# Redesigning a nanobody against a phage connector protein

The target was the phage gp6-like head-tail connector protein from Enterobacterales.

Target sequence: MRTTRVTLRLSRAVSDVMLDDIKAIIPADALQVFINQLDETHYATLECIQTEQNCSLIASALVVWRLLGHIKSLTYRNGDVLRDVSDASQFQIFTMLRAPLTVLAVH

Starting nanobody, numbered sequentially along the chain: QVQLVESGGGLVQAGGSLRLSCAASGSTSNFDAMGWYRQAPGKQRELVAAILNRKTERYADSVKGRFTLSRDNAKNTVYLQMNSLKPEDTAVYYCNVIYLEEYWGQGTQVTVSS

This is the structural model for those sequences.
């Protein structure tokens, strides 16, 4: 219940561009950030409480950064499901982020 | 429902300035993520500038340093200050909430003569 969180895994390149933006738009008490300096593909792991507003803001940020050319791919994972969702709309991303146990890799 | 009205376009010489306004009315609960877009004839609409959660501003590389967003929260209005305008900036400019991808107003025409 209180552990209902979405996970974002950001490459180093994406983290250099987006990480401060996400920290700025999501309340600090709703976001945990873990850095693995040795992993360029999953450099930053963000765990965010899946409120409607948090998921909407994250989805909008992802769309903005994609439209500006800073995101090359989005990969959705939920349990055994693994999908390339690089072209997903803001609403589709929002819906994915609201699902339990969602991991979204952003490269 | 949110209604977005663009204004402030016009004809200007290269090197000149314009300030565009985006006024929102209706429900503003989703007003926290807005963008300015532009569309030149025969081209796809492109994002020019965006503001996230009322404070985080991002710009396309082609306009960075020349265009500036600002916001008047009391008026529910976002502005795009466009300086050092180039003929390549000629387009219809639209504002929109980032996640209302189906709504587009008439836009405001910006024409930059050389």
């Amino acid at each position: 219940m209180r552990t209902t969180r979405v996970t974002l895994r950001l490459s180093r390149a994406v983290s250099d561009v987006m990480l401060d933006d996400i920290k700025a738009i999501i309340p600090a008490d709703a976001l945990q950030v873990f850095i693995n300096q040795l992993d360029e593909t999953h450099y930053a792991t963000l765990e965010c409480i899946q409120t409607e507003q948090n998921c909407s803001l994250i989805a909008s940020a992802l769309v903005v950064w994609r439209l500006l050319g800073h995101i090359k791919s989005l990969t959705y994972r939920n349990g055994d499901v693994l999908r390339d969702v690089s072209d997903a709309s803001q609403f589709q991303i929002f819906t994915m982020l609201r699902a339990p146990l969602t991991v979204l890799a952003v490269h | 429902q949110v209604q977005l009205v663009e204004s402030g376009g016009g004809l200007v010489q290269a090197g000149g300035s314009l300030r565009l306004s985006c006024a929102a009315s209706g429900s503003t609960s989703n007003f926290d993520a807005m963008g300015w877009y532009r569309q030149a004839p025969g081209k796809q609409r492109e994002l020019v500038a965006a503001i996230l959660n009322r404070k985080t501003e991002r710009y396309a590389d082609s306009v960075k340093g020349r265009f500036t967003l600002s916001r008047d929260n009391a008026k529910n209005t976002v502005y795009l200050q466009m300086n050092s305008l180039k003929p390549e900036d000629t387009a219809v400019y639209y504002c929109n909430v980032i996640y209302l991808e189906e709504y587009w107003g008439q836009g405001t025409q910006v024409t930059v003569s050389s």

None of these binders was made or tested, so every structure and binding effect is a prediction.

## Round 1: N53S

Replacing Asn53 with serine in the binder's CDR2 loop was predicted to diminish binding. Asparagine had hydrogen-bonded to the backbone of target Ile25 and rested against both Ile25 and Leu57. Serine kept only the packing with Ile25, probably because it was too short to span the site. The starting sequence remained the working design.

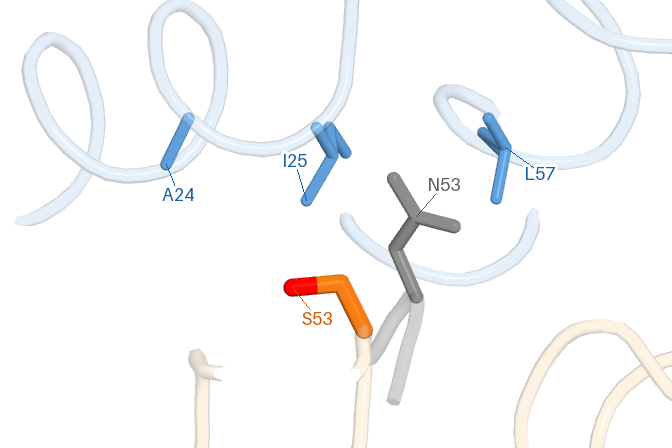
N53S beside target Ala24, Ile25 and Leu57, with the old side chain in gray, the new one in orange and target residues in blue. Dashes in these pictures mark polar contacts in a single prediction; the text goes by what most predictions agree on, which may be fewer bonds.

## Round 2: L52M+I98W+E101N

The modelled interface deteriorated sharply with L52M in CDR2 and I98W+E101N in CDR3. Ile98 had lain across target Ser60, Val63 and Val64, whereas tryptophan met Gln90 and Phe94 instead. Met52 traded target Ser60 for Val64, and Asn101 lost the glutamate's faint contacts. The bulky tryptophan may not have fitted against the helix, though its effect was not isolated. All three replacements were dropped.

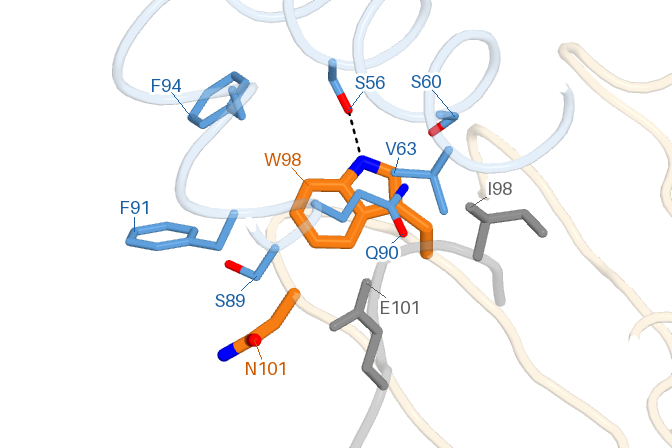
I98W+E101N with target Ser60, Val63, Gln90 and Phe94.

## Round 3: F31I+D32N+L52I

Combining F31I+D32N in CDR1 with L52I in CDR2 was predicted to boost binding. Asp32 had only grazed the target, but Asn32 hydrogen-bonded to its Ser56 and Ser60 and leaned on Leu57. A neutral amide can both donate and accept hydrogen bonds, which suits serine partners.

Ile52 nestled among target Ile25, Ala61 and Val64, while binder position 31 made no lasting contact before or after. Although binder Asn53 lost its backbone hydrogen bond, this became the working design.

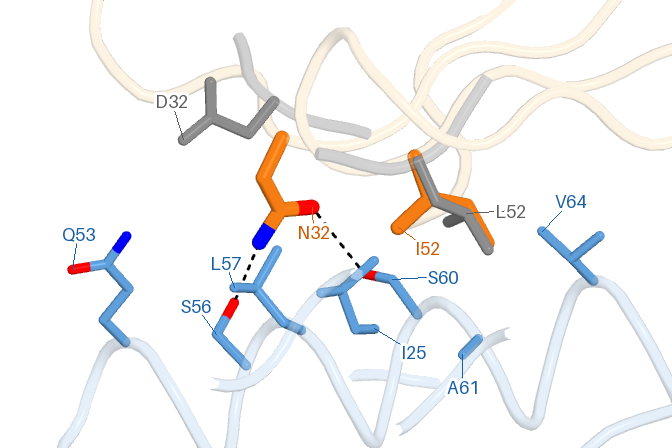
L52I+D32N with target Ile25, Ser56, Leu57, Ser60, Ala61 and Val64.

## Round 4: I52L

Returning position 52 to leucine left predicted binding about the same. Both isomers touched target Ala61 and Val64, with leucine reaching Ser60 in place of Ile25. This suggested that the previous gain came mainly from CDR1, plausibly from Asn32, although D32N was never separated from F31I. Ile52 stayed.

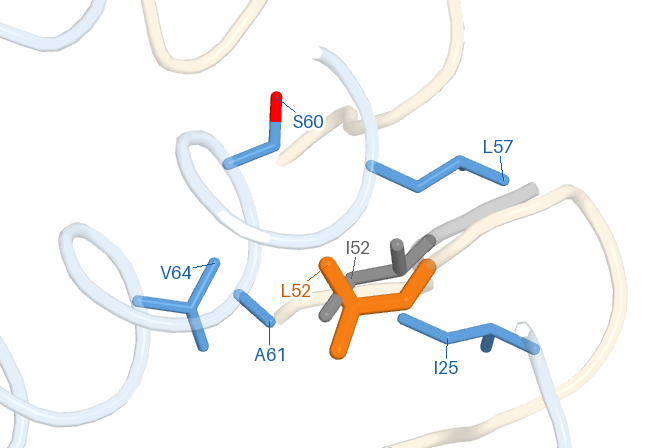
I52L among target Ile25, Ser60, Ala61 and Val64.

## Round 5: Y59P

With proline replacing Tyr59 at the end of CDR2, the modelled interface deteriorated. Either residue merely brushed target Leu68, so the contacts did not explain the loss. Proline restricts the backbone and lacks an amide hydrogen, which may have disturbed the strand carrying binder Arg58, the salt-bridge partner of target Asp21. Tyrosine was retained.

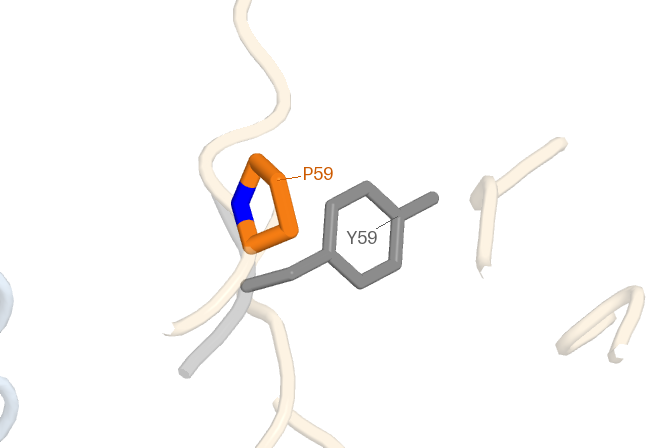
Y59P in the binder, with no target residue near enough to be drawn.

## Round 6: N53R

Arginine at CDR2 position 53 was predicted to diminish binding. In the working design, Asn53 touched only target Leu57. Arginine kept that contact, packed against target Ile25 and hydrogen-bonded to its backbone. The cost of confining a long, charged side chain beside hydrophobic residues may have outweighed these additions, and Asn53 remained.

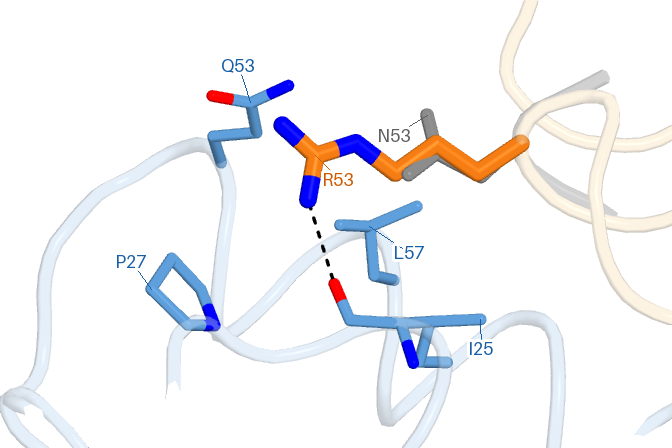
N53R near target Ile25, Pro27, Gln53 and Leu57.

## Round 7: N32L+N53M+E101W

Predicted binding fell steeply under N32L+N53M+E101W, one replacement in each CDR. The variant could not be placed reliably on the target, so its contacts were unknown. Leucine cannot form the side-chain hydrogen bonds that Asn32 had made with target Ser56 and Ser60, which offers one possible cause. None of the three was kept.

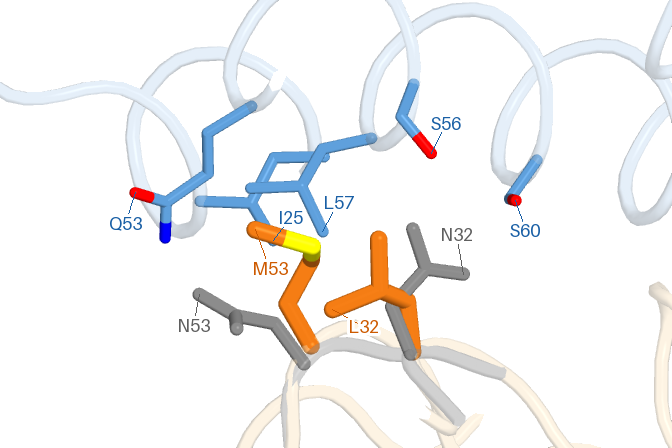
N32L+N53M laid onto the working design's pose, beside target Ile25, Ser56, Leu57 and Ser60.

## Round 8: T56N

The modelled interface deteriorated when Thr56 in CDR2 became asparagine. Threonine had rested on target Asp21, and asparagine exchanged that contact for one with Ile25. A polar amide is probably a poor partner for that hydrocarbon side chain, and losing threonine's branched shape may also have mattered. The working design was unchanged.

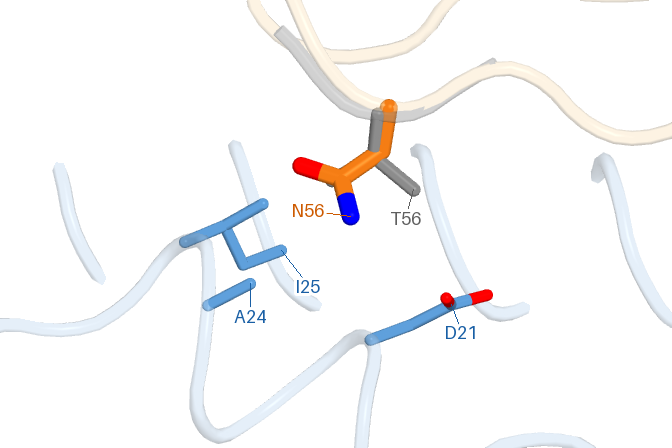
T56N beside target Asp21, Ala24 and Ile25.

## Round 9: Y59F+Y99R+E101Q

Together, Y59F in CDR2 and Y99R+E101Q in CDR3 made little difference to predicted binding. Phe59 skimmed target Leu68 and Arg99 lay against target Gln90, much as the tyrosines had. Gln101 gave up only marginal contacts with target Val63 and Leu67. None of the original side chains seemed essential, though opposing effects could have cancelled. The set was not adopted.

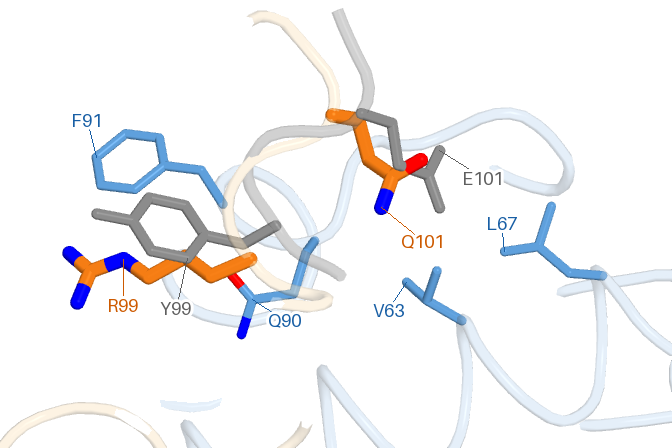
Y99R+E101Q with target Val63, Leu67, Gln90 and Phe91.

## Round 10: N32D+I98L+Y99F

N32D in CDR1, joined by I98L+Y99F in CDR3, was predicted to diminish binding greatly. Asp32 held no stable contact, forfeiting the hydrogen bonds to the target's serines. Leu98 kept target Val64 but lost Val63, while Phe99 added Ser60 and Val63 to its contact with Gln90. The result fitted a preference for a neutral amide at position 32, but the CDR3 changes could share the blame. All were discarded.

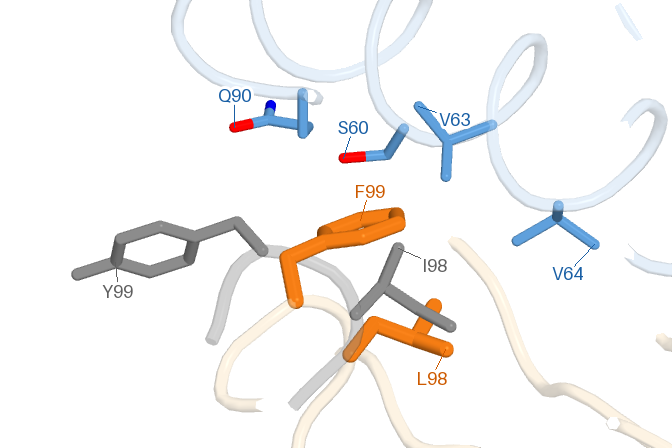
Y99F+I98L against target Ser60, Val63, Val64 and Gln90.

## Round 11: A50Y+N53Y+Y59W

Three aromatic replacements in CDR2, A50Y+N53Y+Y59W, made the modelled interface deteriorate severely. No dependable binding arrangement emerged. Ala50 had sat directly against target Val64, and Asn53 against Leu57, so tyrosine rings may have crowded the helix at either spot. The working design kept its smaller residues.

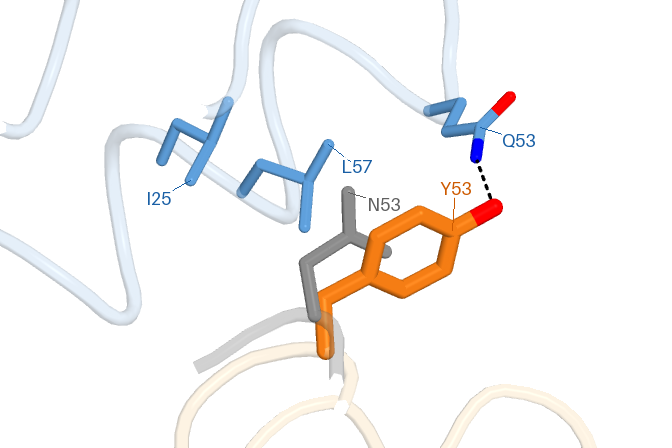
N53Y with target Ile25, Gln53 and Leu57.

## Round 12: A33M

Methionine in place of Ala33 in CDR1 was predicted to diminish binding substantially. Alanine had only just reached target Ser60. Methionine pressed against it, but neighbouring binder Asn32 lost its hydrogen bonds to target Ser56 and Ser60 along with its packing against Leu57. The longer side chain apparently gained its contact by displacing a more useful neighbour, and was rejected.

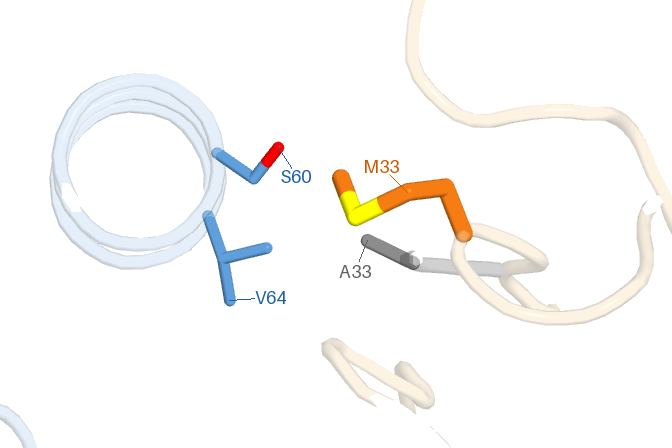
A33M next to target Ser60 and Val64.

## Round 13: N32F+N53S+I98A

A large drop in predicted binding followed N32F+N53S+I98A, which spanned all three CDRs. The variant's position on the target was too uncertain to assign contacts. Phenylalanine removed the hydrogen-bonding amide at 32, serine shortened 53, and alanine cut away most of the side chain that had covered target Val63 and Val64. Any of these could have contributed, and none went forward.

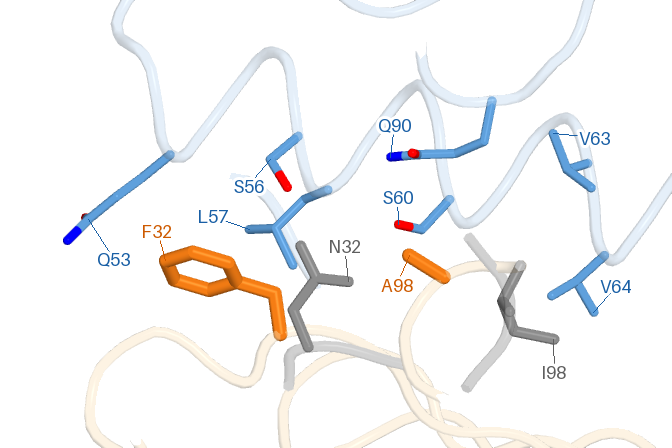
N32F+I98A with target Ser56, Leu57, Ser60, Val63 and Val64.

## Round 14: I52E

The modelled interface deteriorated drastically with glutamate at CDR2 position 52. Isoleucine had occupied a hydrophobic patch formed by target Ile25, Ala61 and Val64, whereas the variant found no convincing placement. Burying a carboxylate there would strip away its water without supplying a compensating charge, a likely reason for the loss. Ile52 was retained.

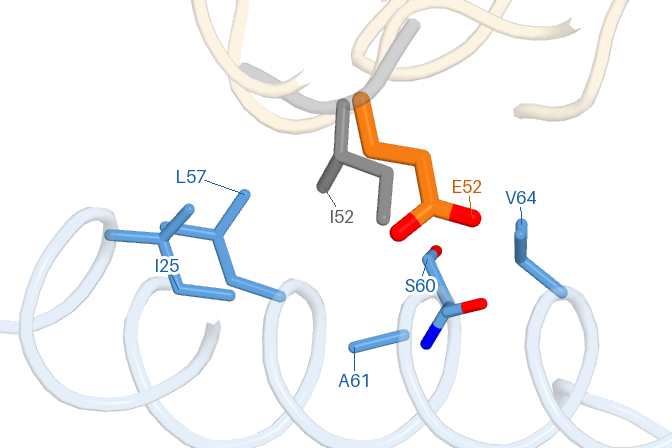
I52E overlaid on the working design's pose, among target Ile25, Ala61 and Val64.

## Round 15: T56V

Changing Thr56 in CDR2 to valine was predicted to boost binding. Valine preserved the contact with target Asp21 and added Ile25, although binder Arg58 lost its packing against Asp21. Valine has nearly threonine's shape, with a methyl group in place of the hydroxyl. Since asparagine had also reached Ile25 without benefit, the gain probably came from meeting it with a branched, nonpolar side chain. Val56 entered the working design.

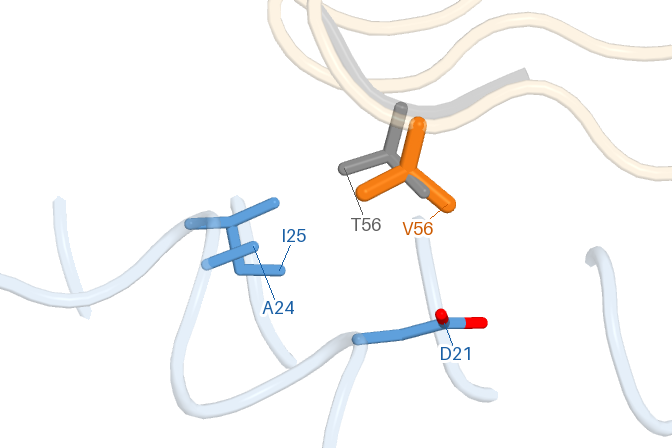
T56V beside target Asp21, Ala24 and Ile25.

## Round 16: A33V

Valine at CDR1 position 33 caused the modelled interface to deteriorate. It engaged target Ser60 and Val64, where alanine had only grazed Ser60. However, binder Ile98 left target Val63 and Val64 for Gln90, and binder Val56 lost target Ile25. As with methionine, extra bulk here seemed to unsettle other contacts, so Ala33 stayed.

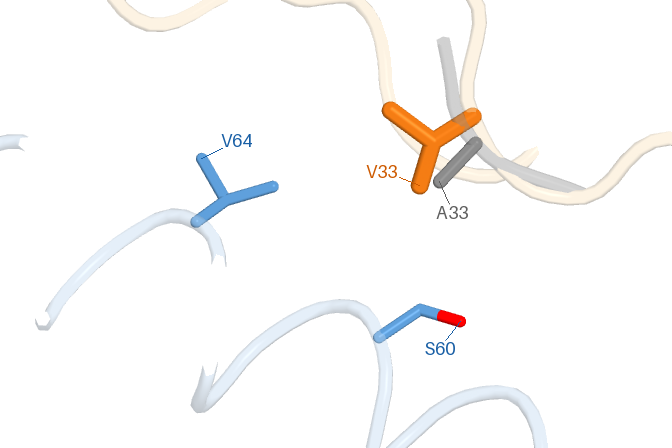
A33V next to target Ser60 and Val64.

## Round 17: K55V

Predicted binding was essentially unchanged when Lys55 in CDR2 became valine. Both side chains made only glancing contact with target Ala24. Losing the charge and much of the length apparently mattered little at this edge of the interface, and the working design kept lysine.

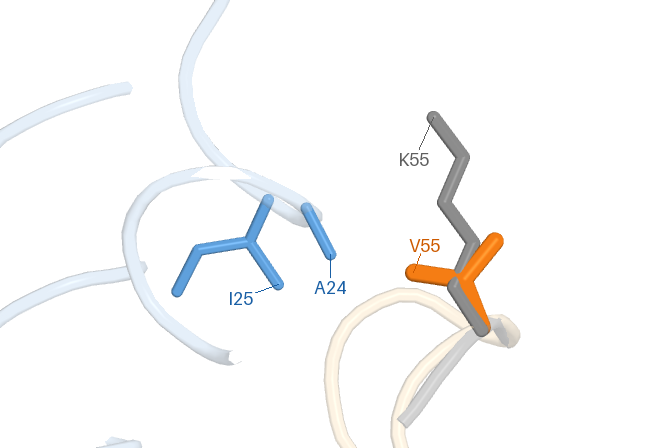
K55V near target Ala24 and Ile25.

## Round 18: I52F

Phenylalanine at CDR2 position 52 was predicted to diminish binding sharply. It touched the same target residues as isoleucine, namely Ile25, Ala61 and Val64, so the contacts alone gave no explanation. Because leucine had been tolerated, the site may accept moderately sized aliphatic groups but struggle with a broad, rigid ring. The replacement was dropped.

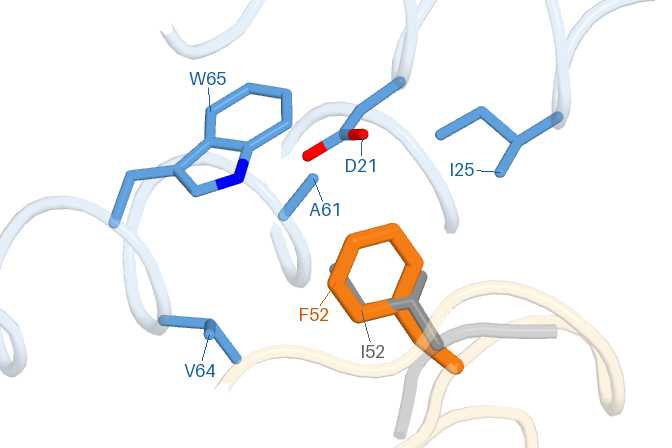
I52F among target Asp21, Ile25, Ala61, Val64 and Trp65.

## Round 19: Y99G

The modelled interface improved when Tyr99 in CDR3 became glycine. Tyrosine had rested against target Gln90, which glycine scarcely reached. Elsewhere, binder Ile98 gained contact with target Ser60, and binder Asn32 switched a hydrogen bond from target Ser60 to Gln53. Removing the ring or freeing the backbone may have let the loops settle more comfortably on the helix. Gly99 was carried forward.

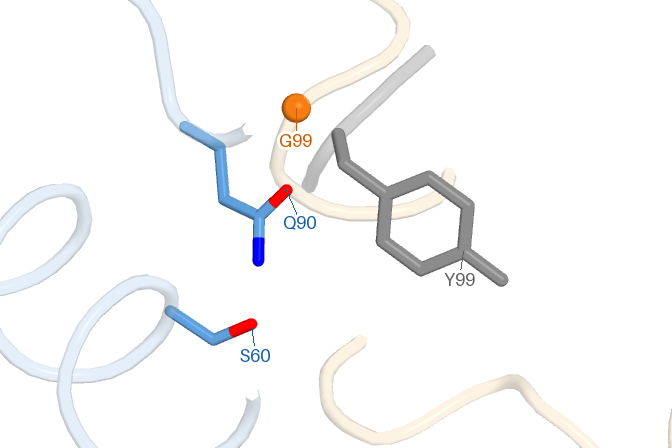
Y99G with target Ser60 and Gln90.

## The resulting design: F31I+D32N+L52I+T56V+Y99G

The best design overall combined the replacements from rounds 3, 15 and 19. It was predicted to bind far better than the starting nanobody, and its interface was modelled with confidence.

Final sequence: QVQLVESGGGLVQAGGSLRLSCAASGSTSNINAMGWYRQAPGKQRELVAAIINRKVERYADSVKGRFTLSRDNAKNTVYLQMNSLKPEDTAVYYCNVIGLEEYWGQGTQVTVSS

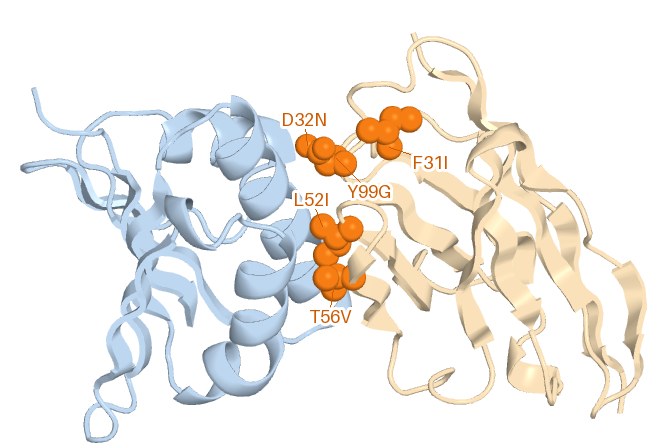
The whole final complex, with the target in pale blue, the binder in pale orange and side chains that differ from the start as orange spheres.

## What this target wants from a binder

The predictions favored compact hydrophobic side chains against the target's helices. Binder position 52 suited isoleucine or leucine beside target Ala61 and Val64, position 56 suited valine beside target Ile25, and binder Ile98 covered target Ser60, Val63 and Val64. The binder's Ala50 and framework residues Tyr37 and Leu47 extended this surface across target Val64, Leu67 and Leu68, though the framework was never varied.

Polar contacts complemented that packing. The favored designs had Asn32 hydrogen-bonding to target Ser56 and a nearby polar residue, and Arg58 forming a salt bridge with target Asp21. At binder position 53, asparagine fared better than serine or arginine. Small residues were preferred at 33 and 99, apparently leaving room for others to fit.

The predictions argued against a negative charge or an aromatic ring at 52, added bulk at 33, asparagine at 56 and proline at 59. They also cautioned against judging a replacement by its own contacts, since a side chain that touched more of the target could still leave the whole modelled interface worse off.